Designing a minibinder against a DUF1579 domain-containing protein

A tyrosine, set on a strand among threonines and basic side chains, marked the site studied here on a DUF1579 domain-containing protein from Bacteroidota. The binder was a 79-residue helical miniprotein. All structures and shifts in binding described here were predicted by computation, and none was measured.

The target sequence, possibly one domain of the protein, was: METIETSNFSKLIGIWVTKGTVLPDHAELIGIDTYEYILNGNYILHKADVKMGNERSQTFEIISLANTSLANTTKRAKMQYYNTKGKSGSMTGYLTKNIFKIRSTTMKFEGKFNDESTELIGKWFLKENDKWINFIDLKLKKQKESV

The starting binder was: SDEEEEEELEDEVDDILIDVAFALDQAAAKGKISESKAKALLSIIEKIIEYYKEKGDSDGLQSAKGLLQQLMNIIEANQ

The predicted pose of the binder on its target:
Amino acid sequence: METIETSNFSKLIGIWVTKGTVLPDHAELIGIDTYEYILNGNYILHKADVKMGNERSQTFEIISLANTSLANTTKRAKMQYYNTKGKSGSMTGYLTKNIFKIRSTTMKFEGKFNDESTELIGKWFLKENDKWINFIDLKLKKQKESV
Amino acid sequence: SDEEEEEELEDEVDDILIDVAFALDQAAAKGKISESKAKALLSIIEKIIEYYKEKGDSDGLQSAKGLLQQLMNIIEANQ
Repeated sequence: METIETSNFSKLIGIWVTKGTVLPDHAELIGIDTYEYILNGNYILHKADVKMGNERSQTFEIISLANTSLANTTKRAKMQYYNTKGKSGSMTGYLTKNIFKIRSTTMKFEGKFNDESTELIGKWFLKENDKWINFIDLKLKKQKESV
Repeated sequence: SDEEEEEELEDEVDDILIDVAFALDQAAAKGKISESKAKALLSIIEKIIEYYKEKGDSDGLQSAKGLLQQLMNIIEANQ
């Protein structure tokens, strides 16, 4: 049986330093994203802790393989998030060799890993008036654990 | 280089595959799809299938065939 540990999403595991820009004002985004296996490796817990300008934003996200009867089970994940503004929701993620995308009815992420899977560059979009508007550019760099 | 160009093409095809998957999820949620949209998606999926067959990428091929089946299911539900 395919699991999240044997899926393409395993490359997320680790600690990432996050840097980016909030658009259109170009406010600085900086923080930490961590991904770790939980509950006997059946899920990935993603924690984001970033500062956007002067506002701190934190999100917890549970990632699991999507429950579909069709192909793409190892490339498709369900993502359930909860954030510091009291919002929660569900998104679907896809990750191929290097292409990582996440989508819900109102938001999407489009990103690409380098070949070493040590950097992820991507963009978040909000849906406004039936158009996708880019509001965050970011780059995640995976950290080597020491101490 | 030729290797770098091949990897960029692979990433581009993967990107299109994902966009098709999201479009089909949206159509399934609505329970319908227009004839013009279904025809466009079918054409794209067929090209993706040809690409993965020529490349010998069995994982990509399985994914693309799954999208084809999903499209057919949506079309049948509309009849």

The binder's first helix lay across that tyrosine, target Tyr94, and the neighbouring strands, while its third helix reached target Leu70, Asn72 and Lys75. Each variant was made by changing the current lead, which was initially the starting binder.

Variant 1. Phe22 to Leu replaced a first-helix ring that rested against target Thr92, Tyr94, Lys101 and Arg103. Predicted binding was far weaker, and the change was dropped. The binder could no longer be placed reliably on the target. Leucine is also hydrophobic, so the breadth and flatness of the ring probably mattered.

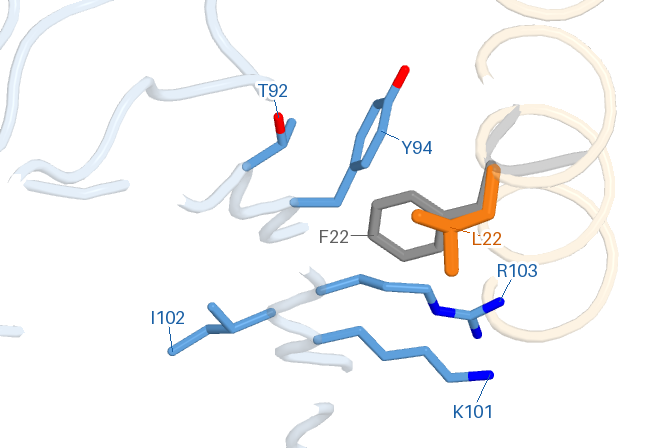
Phe22 to Leu is overlaid on the earlier pose, with the old side chain gray, the new one orange, and target Thr92, Tyr94, Lys101 and Arg103 blue. Each close-up shows one of several predicted models, with close polar atoms joined by dashes; only those that persist from model to model count as bonds in the text.

Variant 2. Phe22 to Lys put a flexible, charged chain where the ring had met the same target patch. This variant was predicted to bind much more weakly, so Phe22 stayed. No dependable binding arrangement emerged. Lysine presumably gave up the ring's packing while bringing positive charge near target Lys101 and Arg103.

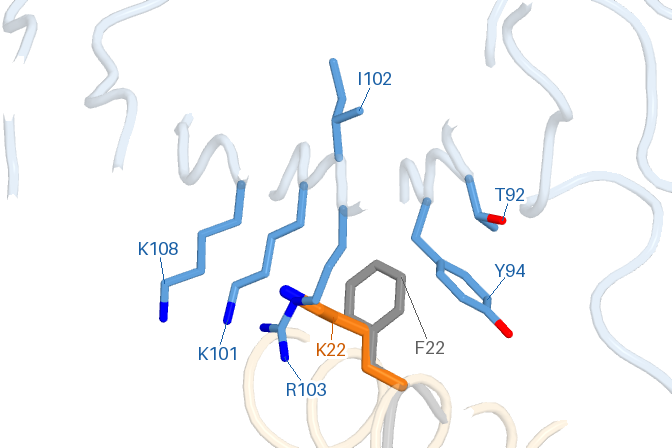
Phe22 to Lys is overlaid on the earlier pose beside target Tyr94, Lys101, Arg103 and Lys108.

Variant 3. Asp15 to Ser altered a first-helix residue that formed a salt bridge with target Lys101. Predicted binding was stronger, and this became the current lead. Serine hydrogen-bonded to the same lysine. Binder Gln70 gained a hydrogen bond to target Arg76, while binder Asp11 stopped packing against target Lys112. A small neutral partner apparently sufficed at position 15, although the source of the gain was unclear.

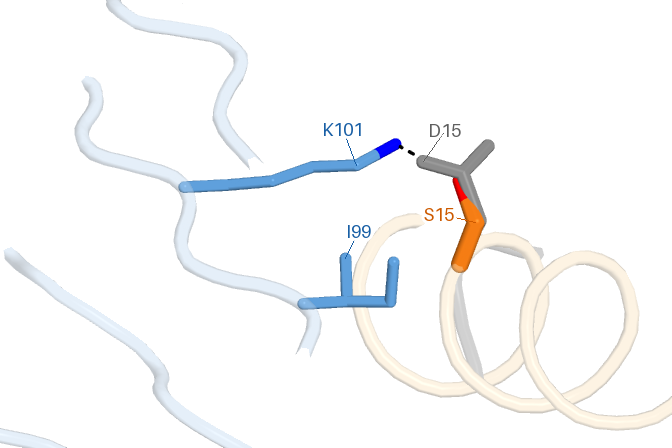
Asp15 to Ser is shown with target Ile99 and Lys101.

Variant 4. Gln26 to Asp added an acid at a first-helix position that had no lasting target contact. The change was predicted to boost binding and was carried forward. Asp26 found no regular partner in this model, but binder Phe22 now reached target Ile102, and binder Asp25 hydrogen-bonded to target Tyr94. Links from binder Asp19 to target Arg103 and from binder Gln70 to target Arg76 were lost. Negative charge may have suited this basic stretch of the target.

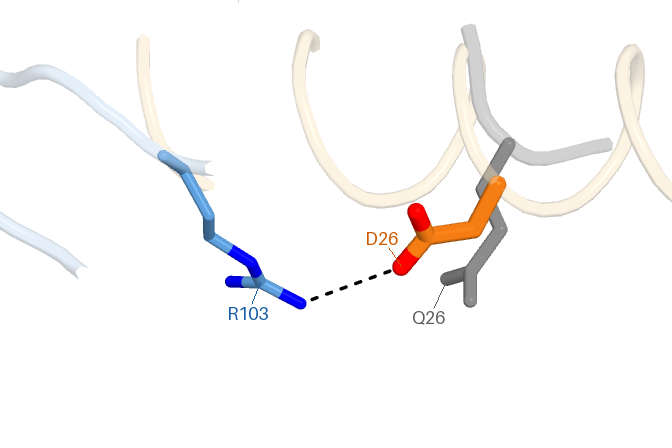
Gln26 to Asp is shown with target Arg103.

Variant 5. Lys32 to Glu reversed a charge in a binder loop that did not engage the target. Predicted binding was essentially unchanged, and the current lead stood. Glu32 also lacked a partner, which probably explained the indifference, although binder Phe22 gained a backbone hydrogen bond with target Arg103.

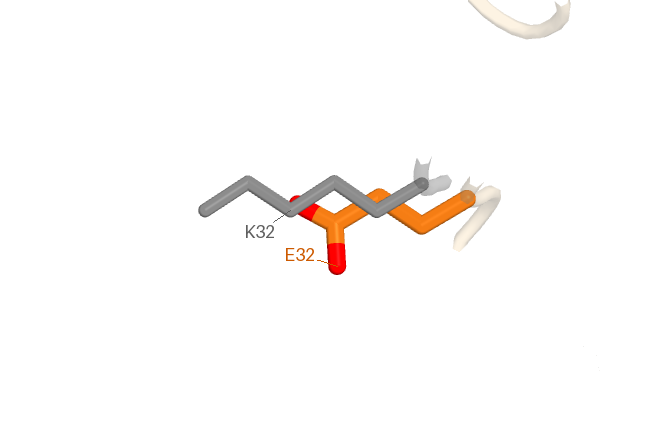
Lys32 to Glu is shown with no target residue near enough to draw.

Variant 6. Ile48 to Leu exchanged similar hydrophobic side chains in the second helix, away from the interface. The variant was predicted to bind about as tightly and was not kept. Leucine likewise stayed clear of the target, and the helix seemed to accommodate either shape.

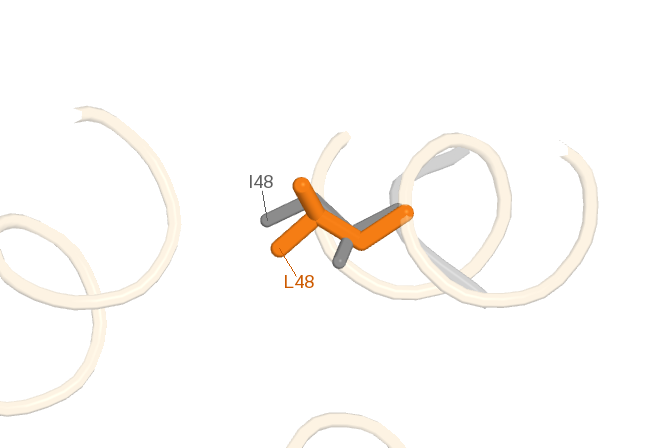
Ile48 to Leu is shown with no target residue within drawing range.

Variant 7. Ser15 to Asp restored the original residue where serine hydrogen-bonded to target Lys101. Predicted binding held level, so Ser15 remained. The salt bridge with that lysine returned. Either interaction appeared adequate in this background, which cautioned against treating the earlier gain as a general preference for serine.

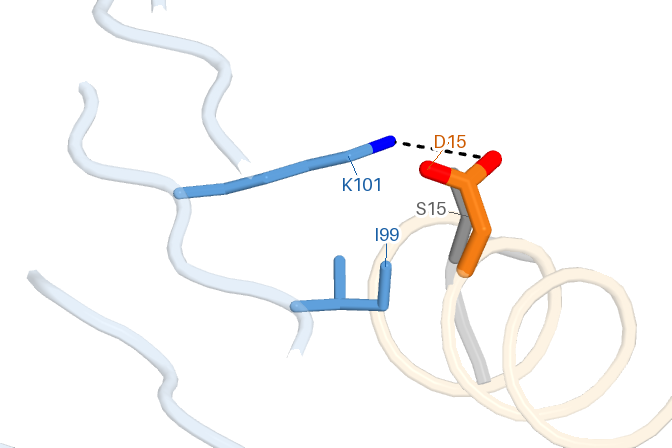
Ser15 to Asp is shown beside target Ile99 and Lys101.

Variant 8. Glu10 to Lys, Glu12 to Ile and Asp26 to Gln in the first helix came with Gln70 to Leu in the third. Glu10 had grazed target Lys97 and Gln70 had leaned on target Leu70, while the other two had no consistent partner. Together they left predicted binding about the same, and none was retained. Lys10 packed against target Lys97, the new leucine only brushed target Ser69, and positions 12 and 26 stayed free. Binder Asp14 lost contact with target Ile99. The changes may have been individually minor or may have offset one another.

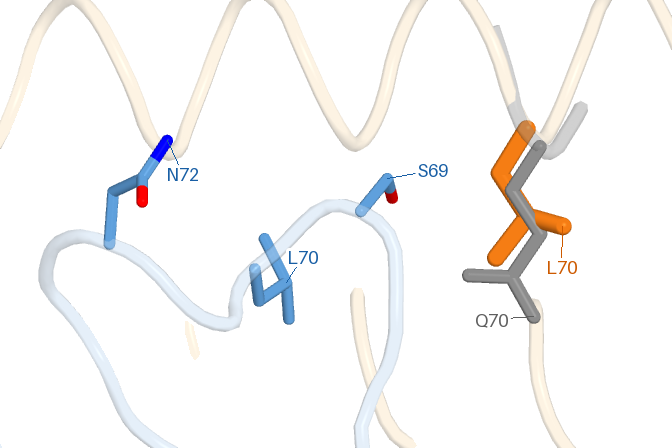
Binder Gln70 to Leu is shown with target Ser69, Leu70 and Asn72.

Variant 9. Asp19 to Tyr, Phe22 to Gln, Gly66 to Ser and Gln70 to Ile were made together. In the first helix, Asp19 had paired with target Lys101 while lying near the like charge of target Glu110, and Phe22 had covered the patch around target Tyr94. In the third, Gly66 had skimmed target Ala71 and Gln70 had met target Leu70. Predicted binding was far weaker, and the set was discarded. No trustworthy placement was found. Losing both the ring and a salt bridge was a plausible cause, but no single change could be blamed.

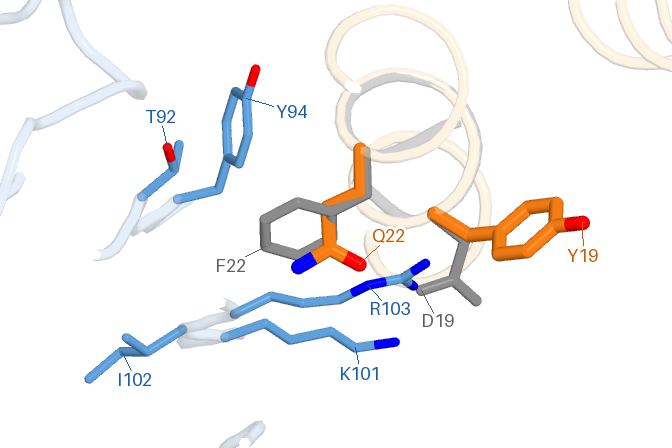
Phe22 to Gln and Asp19 to Tyr are overlaid on the earlier pose near target Tyr94, Lys101 and Arg103.

Variant 10. Ala21 to Glu enlarged a small first-helix residue that sat against target Tyr94. The change was predicted to diminish binding greatly and was rejected. Glu21 formed a salt bridge with target Arg76 and both packed against and hydrogen-bonded to the tyrosine. However, the binder shifted, and its Phe22 lost contact with target Lys101 and Ile102. Alanine probably allowed a close seating of the helix that was worth more than the added polar bonds.

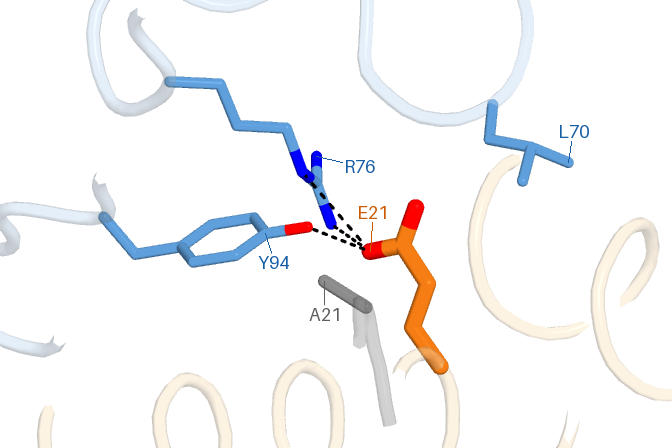
Ala21 to Glu is shown with target Leu70, Arg76 and Tyr94.

Variant 11. Asp25 to Glu in the first helix accompanied Gln62 to Asn, Gln69 to Arg and Gln70 to Met in the third. Asp25 had a salt bridge with target Arg76 and a hydrogen bond to target Tyr94. Of the glutamines, only Gln70 had a regular partner, target Leu70. Predicted binding was comparable, and the current lead was kept. Glu25 and Met70 preserved those interactions, while Asn62 and Arg69 lightly touched target Ala71 and Ser69, respectively. Binder Phe22 traded contact with target Ile102 for a backbone hydrogen bond with target Arg103. Position 25 seemed to accept either acid.

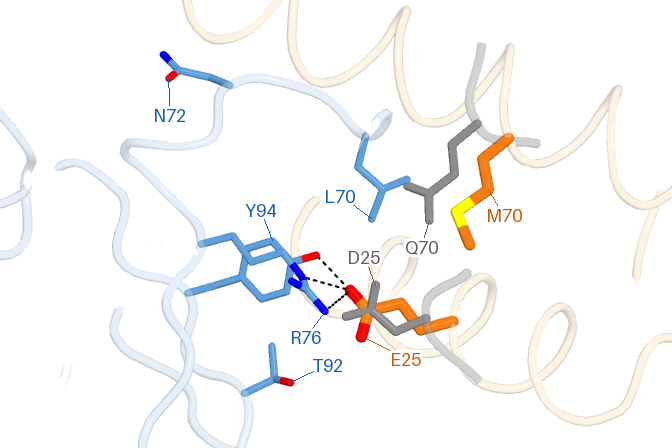
Asp25 to Glu and Gln70 to Met are shown with target Leu70, Asn72, Arg76 and Tyr94.

Variant 12. Asp25 to Leu put a hydrophobic group in place of the carboxylate that engaged target Arg76 and Tyr94. The variant was predicted to bind more weakly, so Asp25 stayed. Leucine lay against both residues but supplied neither the salt bridge nor the hydrogen bond, and binder Phe22 lost contact with target Ile102. Taken with the glutamate variant, this suggested that the position favored negative charge over simple packing.

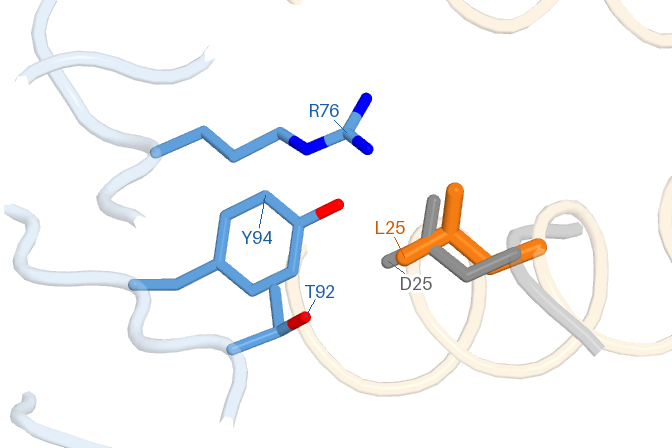
Asp25 to Leu is shown with target Arg76, Thr92 and Tyr94.

Variant 13. Glu7 to Lys and Glu10 to Ala in the first helix were combined with Ile44 to Thr and Glu46 to Lys in the second. Glu7 had sat near another acid, target Asp115, and Glu10 had just reached target Lys97. The second-helix pair had no persistent target contact. This variant was predicted to bind more tightly, and all four changes entered the current lead. Lys7 formed a salt bridge with target Asp115, the other new residues had no firm partners, and binder Phe22 gained a backbone hydrogen bond with target Arg103. Turning repulsion into attraction was the likeliest explanation, though Lys7 was never tested alone.

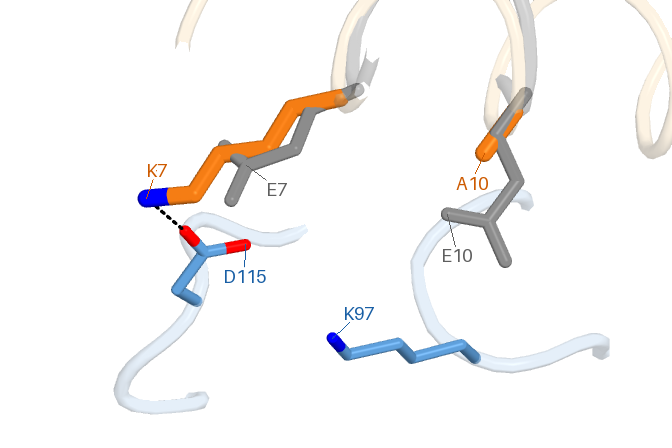
Glu7 to Lys and Glu10 to Ala are shown with target Lys97 and Asp115.

Variant 14. Ile18 to Arg replaced a first-helix side chain nestled among target Tyr94, Thr96, Ile99 and Lys101. Predicted binding was much weaker, and Ile18 was retained. The binder's position on the target became uncertain. A long, charged chain probably fitted poorly in this snug space, particularly beside a lysine.

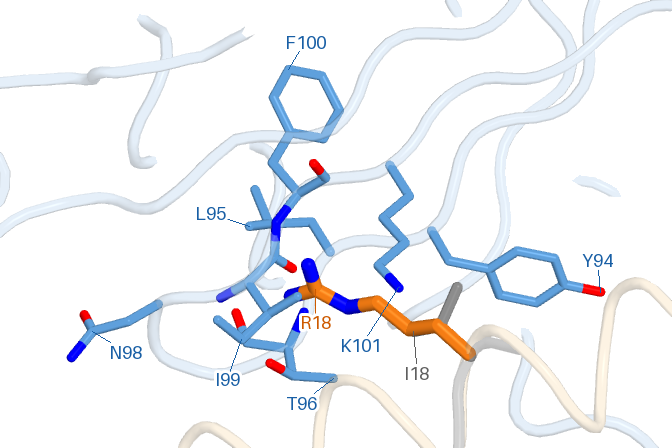
Ile18 to Arg is overlaid on the earlier pose among target Tyr94, Thr96, Ile99 and Lys101.

Variant 15. Asp11 to Glu lengthened a first-helix acid that lay against target Ile99 and Lys112 and formed a salt bridge with the latter. There was no appreciable difference in predicted binding, and the change was set aside. Glu11 kept those contacts, suggesting that the flexible lysine accommodated either length. Binder Asp14 let go of target Thr96, and both it and binder Asp57 gained salt bridges with target Lys97.

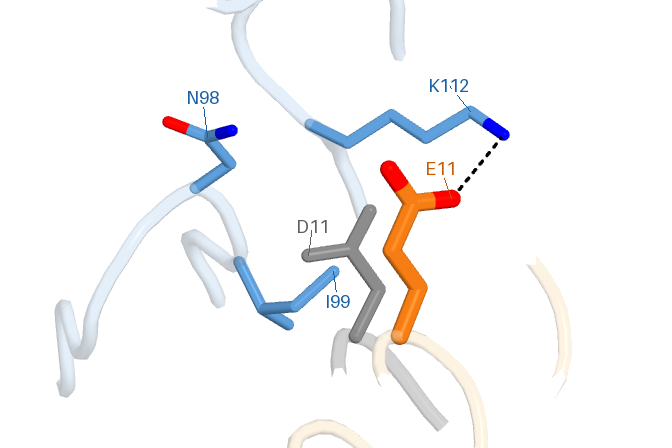
Asp11 to Glu is shown with target Asn98, Ile99 and Lys112.

Variant 16. Asp14 to Leu and Phe22 to Tyr in the first helix came with Asp59 to Gln and Gln69 to Val in the third. Asp14 had hydrogen-bonded to target Thr96 and touched target Ile99, and Phe22 had occupied its usual patch. Asp59 had bonded to target Asn72 and Lys75, while Gln69 had been free. The set was predicted to diminish binding sharply and was dropped. Leu14 packed against target Thr96, Lys97 and Ile99. Tyr22 hydrogen-bonded to the backbone of target Thr92 and Lys101 but packed only against target Tyr94 and Arg103. Neither Gln59 nor Val69 engaged the target. Lost polar bonds at positions 14 and 59, or the altered fit of the ring, could each have contributed.

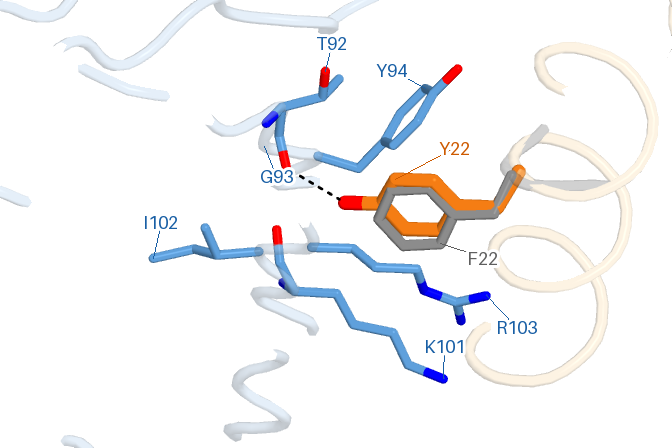
Phe22 to Tyr is shown with target Thr92, Tyr94, Lys101 and Arg103.

Variant 17. Phe22 to Gln, this time alone, replaced the ring that touched target Thr92, Tyr94, Lys101, Ile102 and Arg103. Predicted binding was weaker, and the current lead stood. Glutamine kept the backbone hydrogen bond with target Arg103, but its packing shrank to that arginine and target Tyr94. Binder Gln70 and the backbone of binder Ala21 gained hydrogen bonds with target Arg76. Glutamine apparently covered only part of the ring's footprint. The penalty was milder than with leucine or lysine, but those had been tested in a different lead.

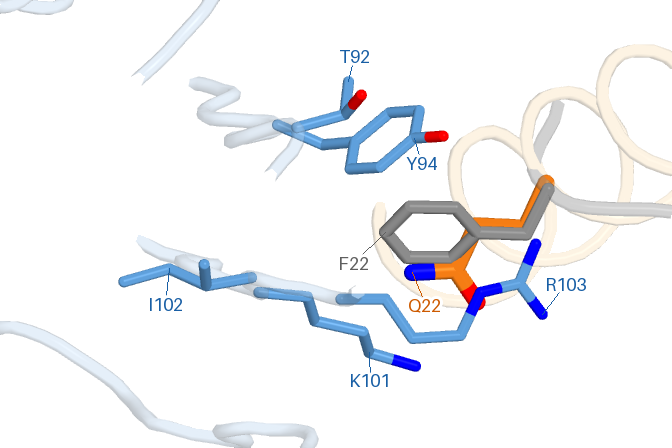
Phe22 to Gln is shown with target Thr92, Tyr94, Lys101, Ile102 and Arg103.

Variant 18. Ile18 to Val shortened the side chain lying among target Tyr94, Thr96, Ile99 and Lys101. The variant was predicted to bind about equally well, and Ile18 remained. Valine reached only the tyrosine and lysine. Binder Ser15 now touched target Ile99 and binder Asp11 hydrogen-bonded to target Asn98, while binder Asp26 lost a salt bridge with target Arg103 that was present in the current lead. A smaller branched hydrophobic residue seemed to preserve the essential packing.

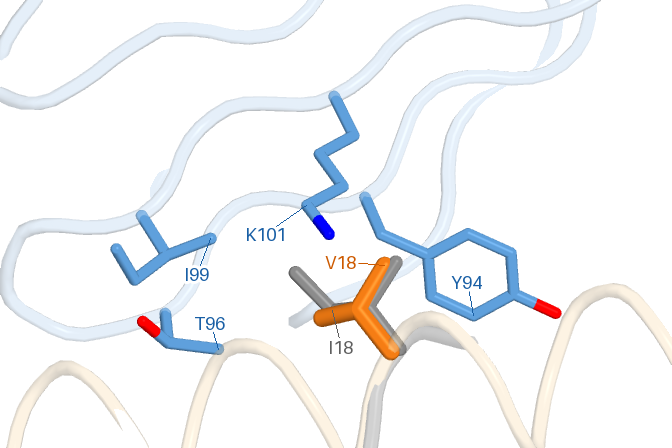
Ile18 to Val is shown with target Tyr94, Thr96, Ile99 and Lys101.

Variant 19. Asp14 to Tyr and Asp26 to Tyr in the first helix joined Gln69 to Trp and Asn73 to Gln in the third. Asp14 had engaged target Thr96 and Ile99, Asp26 had paired with target Arg103, and the others had no stable partner. Predicted binding was weaker, and the changes were not adopted. Tyr14 lay against target Thr96, Lys97 and Ile99 without the former hydrogen bond, Trp69 met target Ser69, and Tyr26 and Gln73 went unpartnered. Binder Asp19 picked up target Arg103, but binder Asp59 lost its salt bridge with target Lys75, and binder Phe22 lost its backbone hydrogen bond. The added aromatic surface probably failed to repay the lost polar interactions, though the individual effects could not be separated.

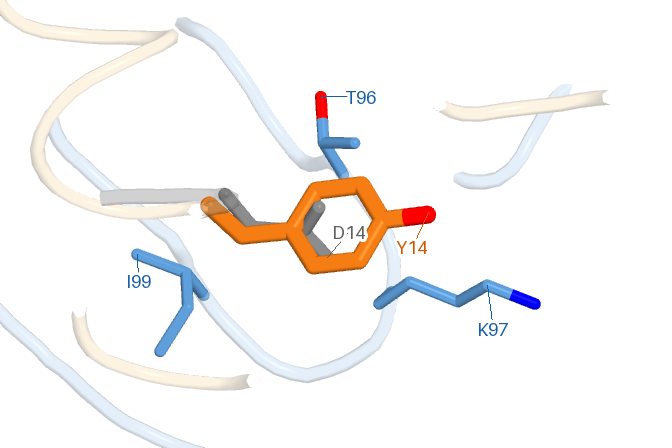
Asp14 to Tyr is shown with target Thr96, Lys97 and Ile99.

The best design overall was variant 13, which had a confidently modelled interface and was predicted to bind far more tightly than the starting binder. It carried Glu7 to Lys, Glu10 to Ala, Asp15 to Ser, Gln26 to Asp, Ile44 to Thr and Glu46 to Lys.

Its sequence was: SDEEEEKELADEVDSILIDVAFALDDAAAKGKISESKAKALLSTIKKIIEYYKEKGDSDGLQSAKGLLQQLMNIIEANQ

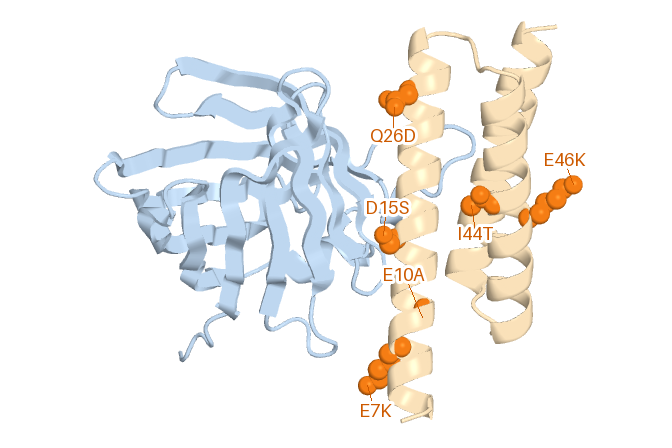
The whole final complex is shown with the target pale blue, the binder pale orange, and side chains that differ from the start as orange spheres.

Against this target, the predictions favored a compact hydrophobic centre on the binder's first helix, seated on target Tyr94. It consisted of phenylalanine at position 22, a branched hydrophobic residue such as isoleucine or valine at 18, and a small alanine at 21.

Around that centre, the predictions favored complementary charge, most clearly an acid at binder position 25 for target Arg76. Either acid served at 11 for target Lys112, and serine or aspartate served at 15 for target Lys101. Aspartate at 26, near target Arg103, helped when introduced, although a combined variant removed it without cost. Support came only from grouped changes for lysine at 7 facing target Asp115, and for aspartates at 14, 19 and 59 facing target Thr96, Lys101 and Lys75, respectively. The predictions disfavored replacing the ring at 22, putting arginine at 18, making 25 hydrophobic, or crowding 21 with glutamate, even when the new side chain made attractive contacts of its own.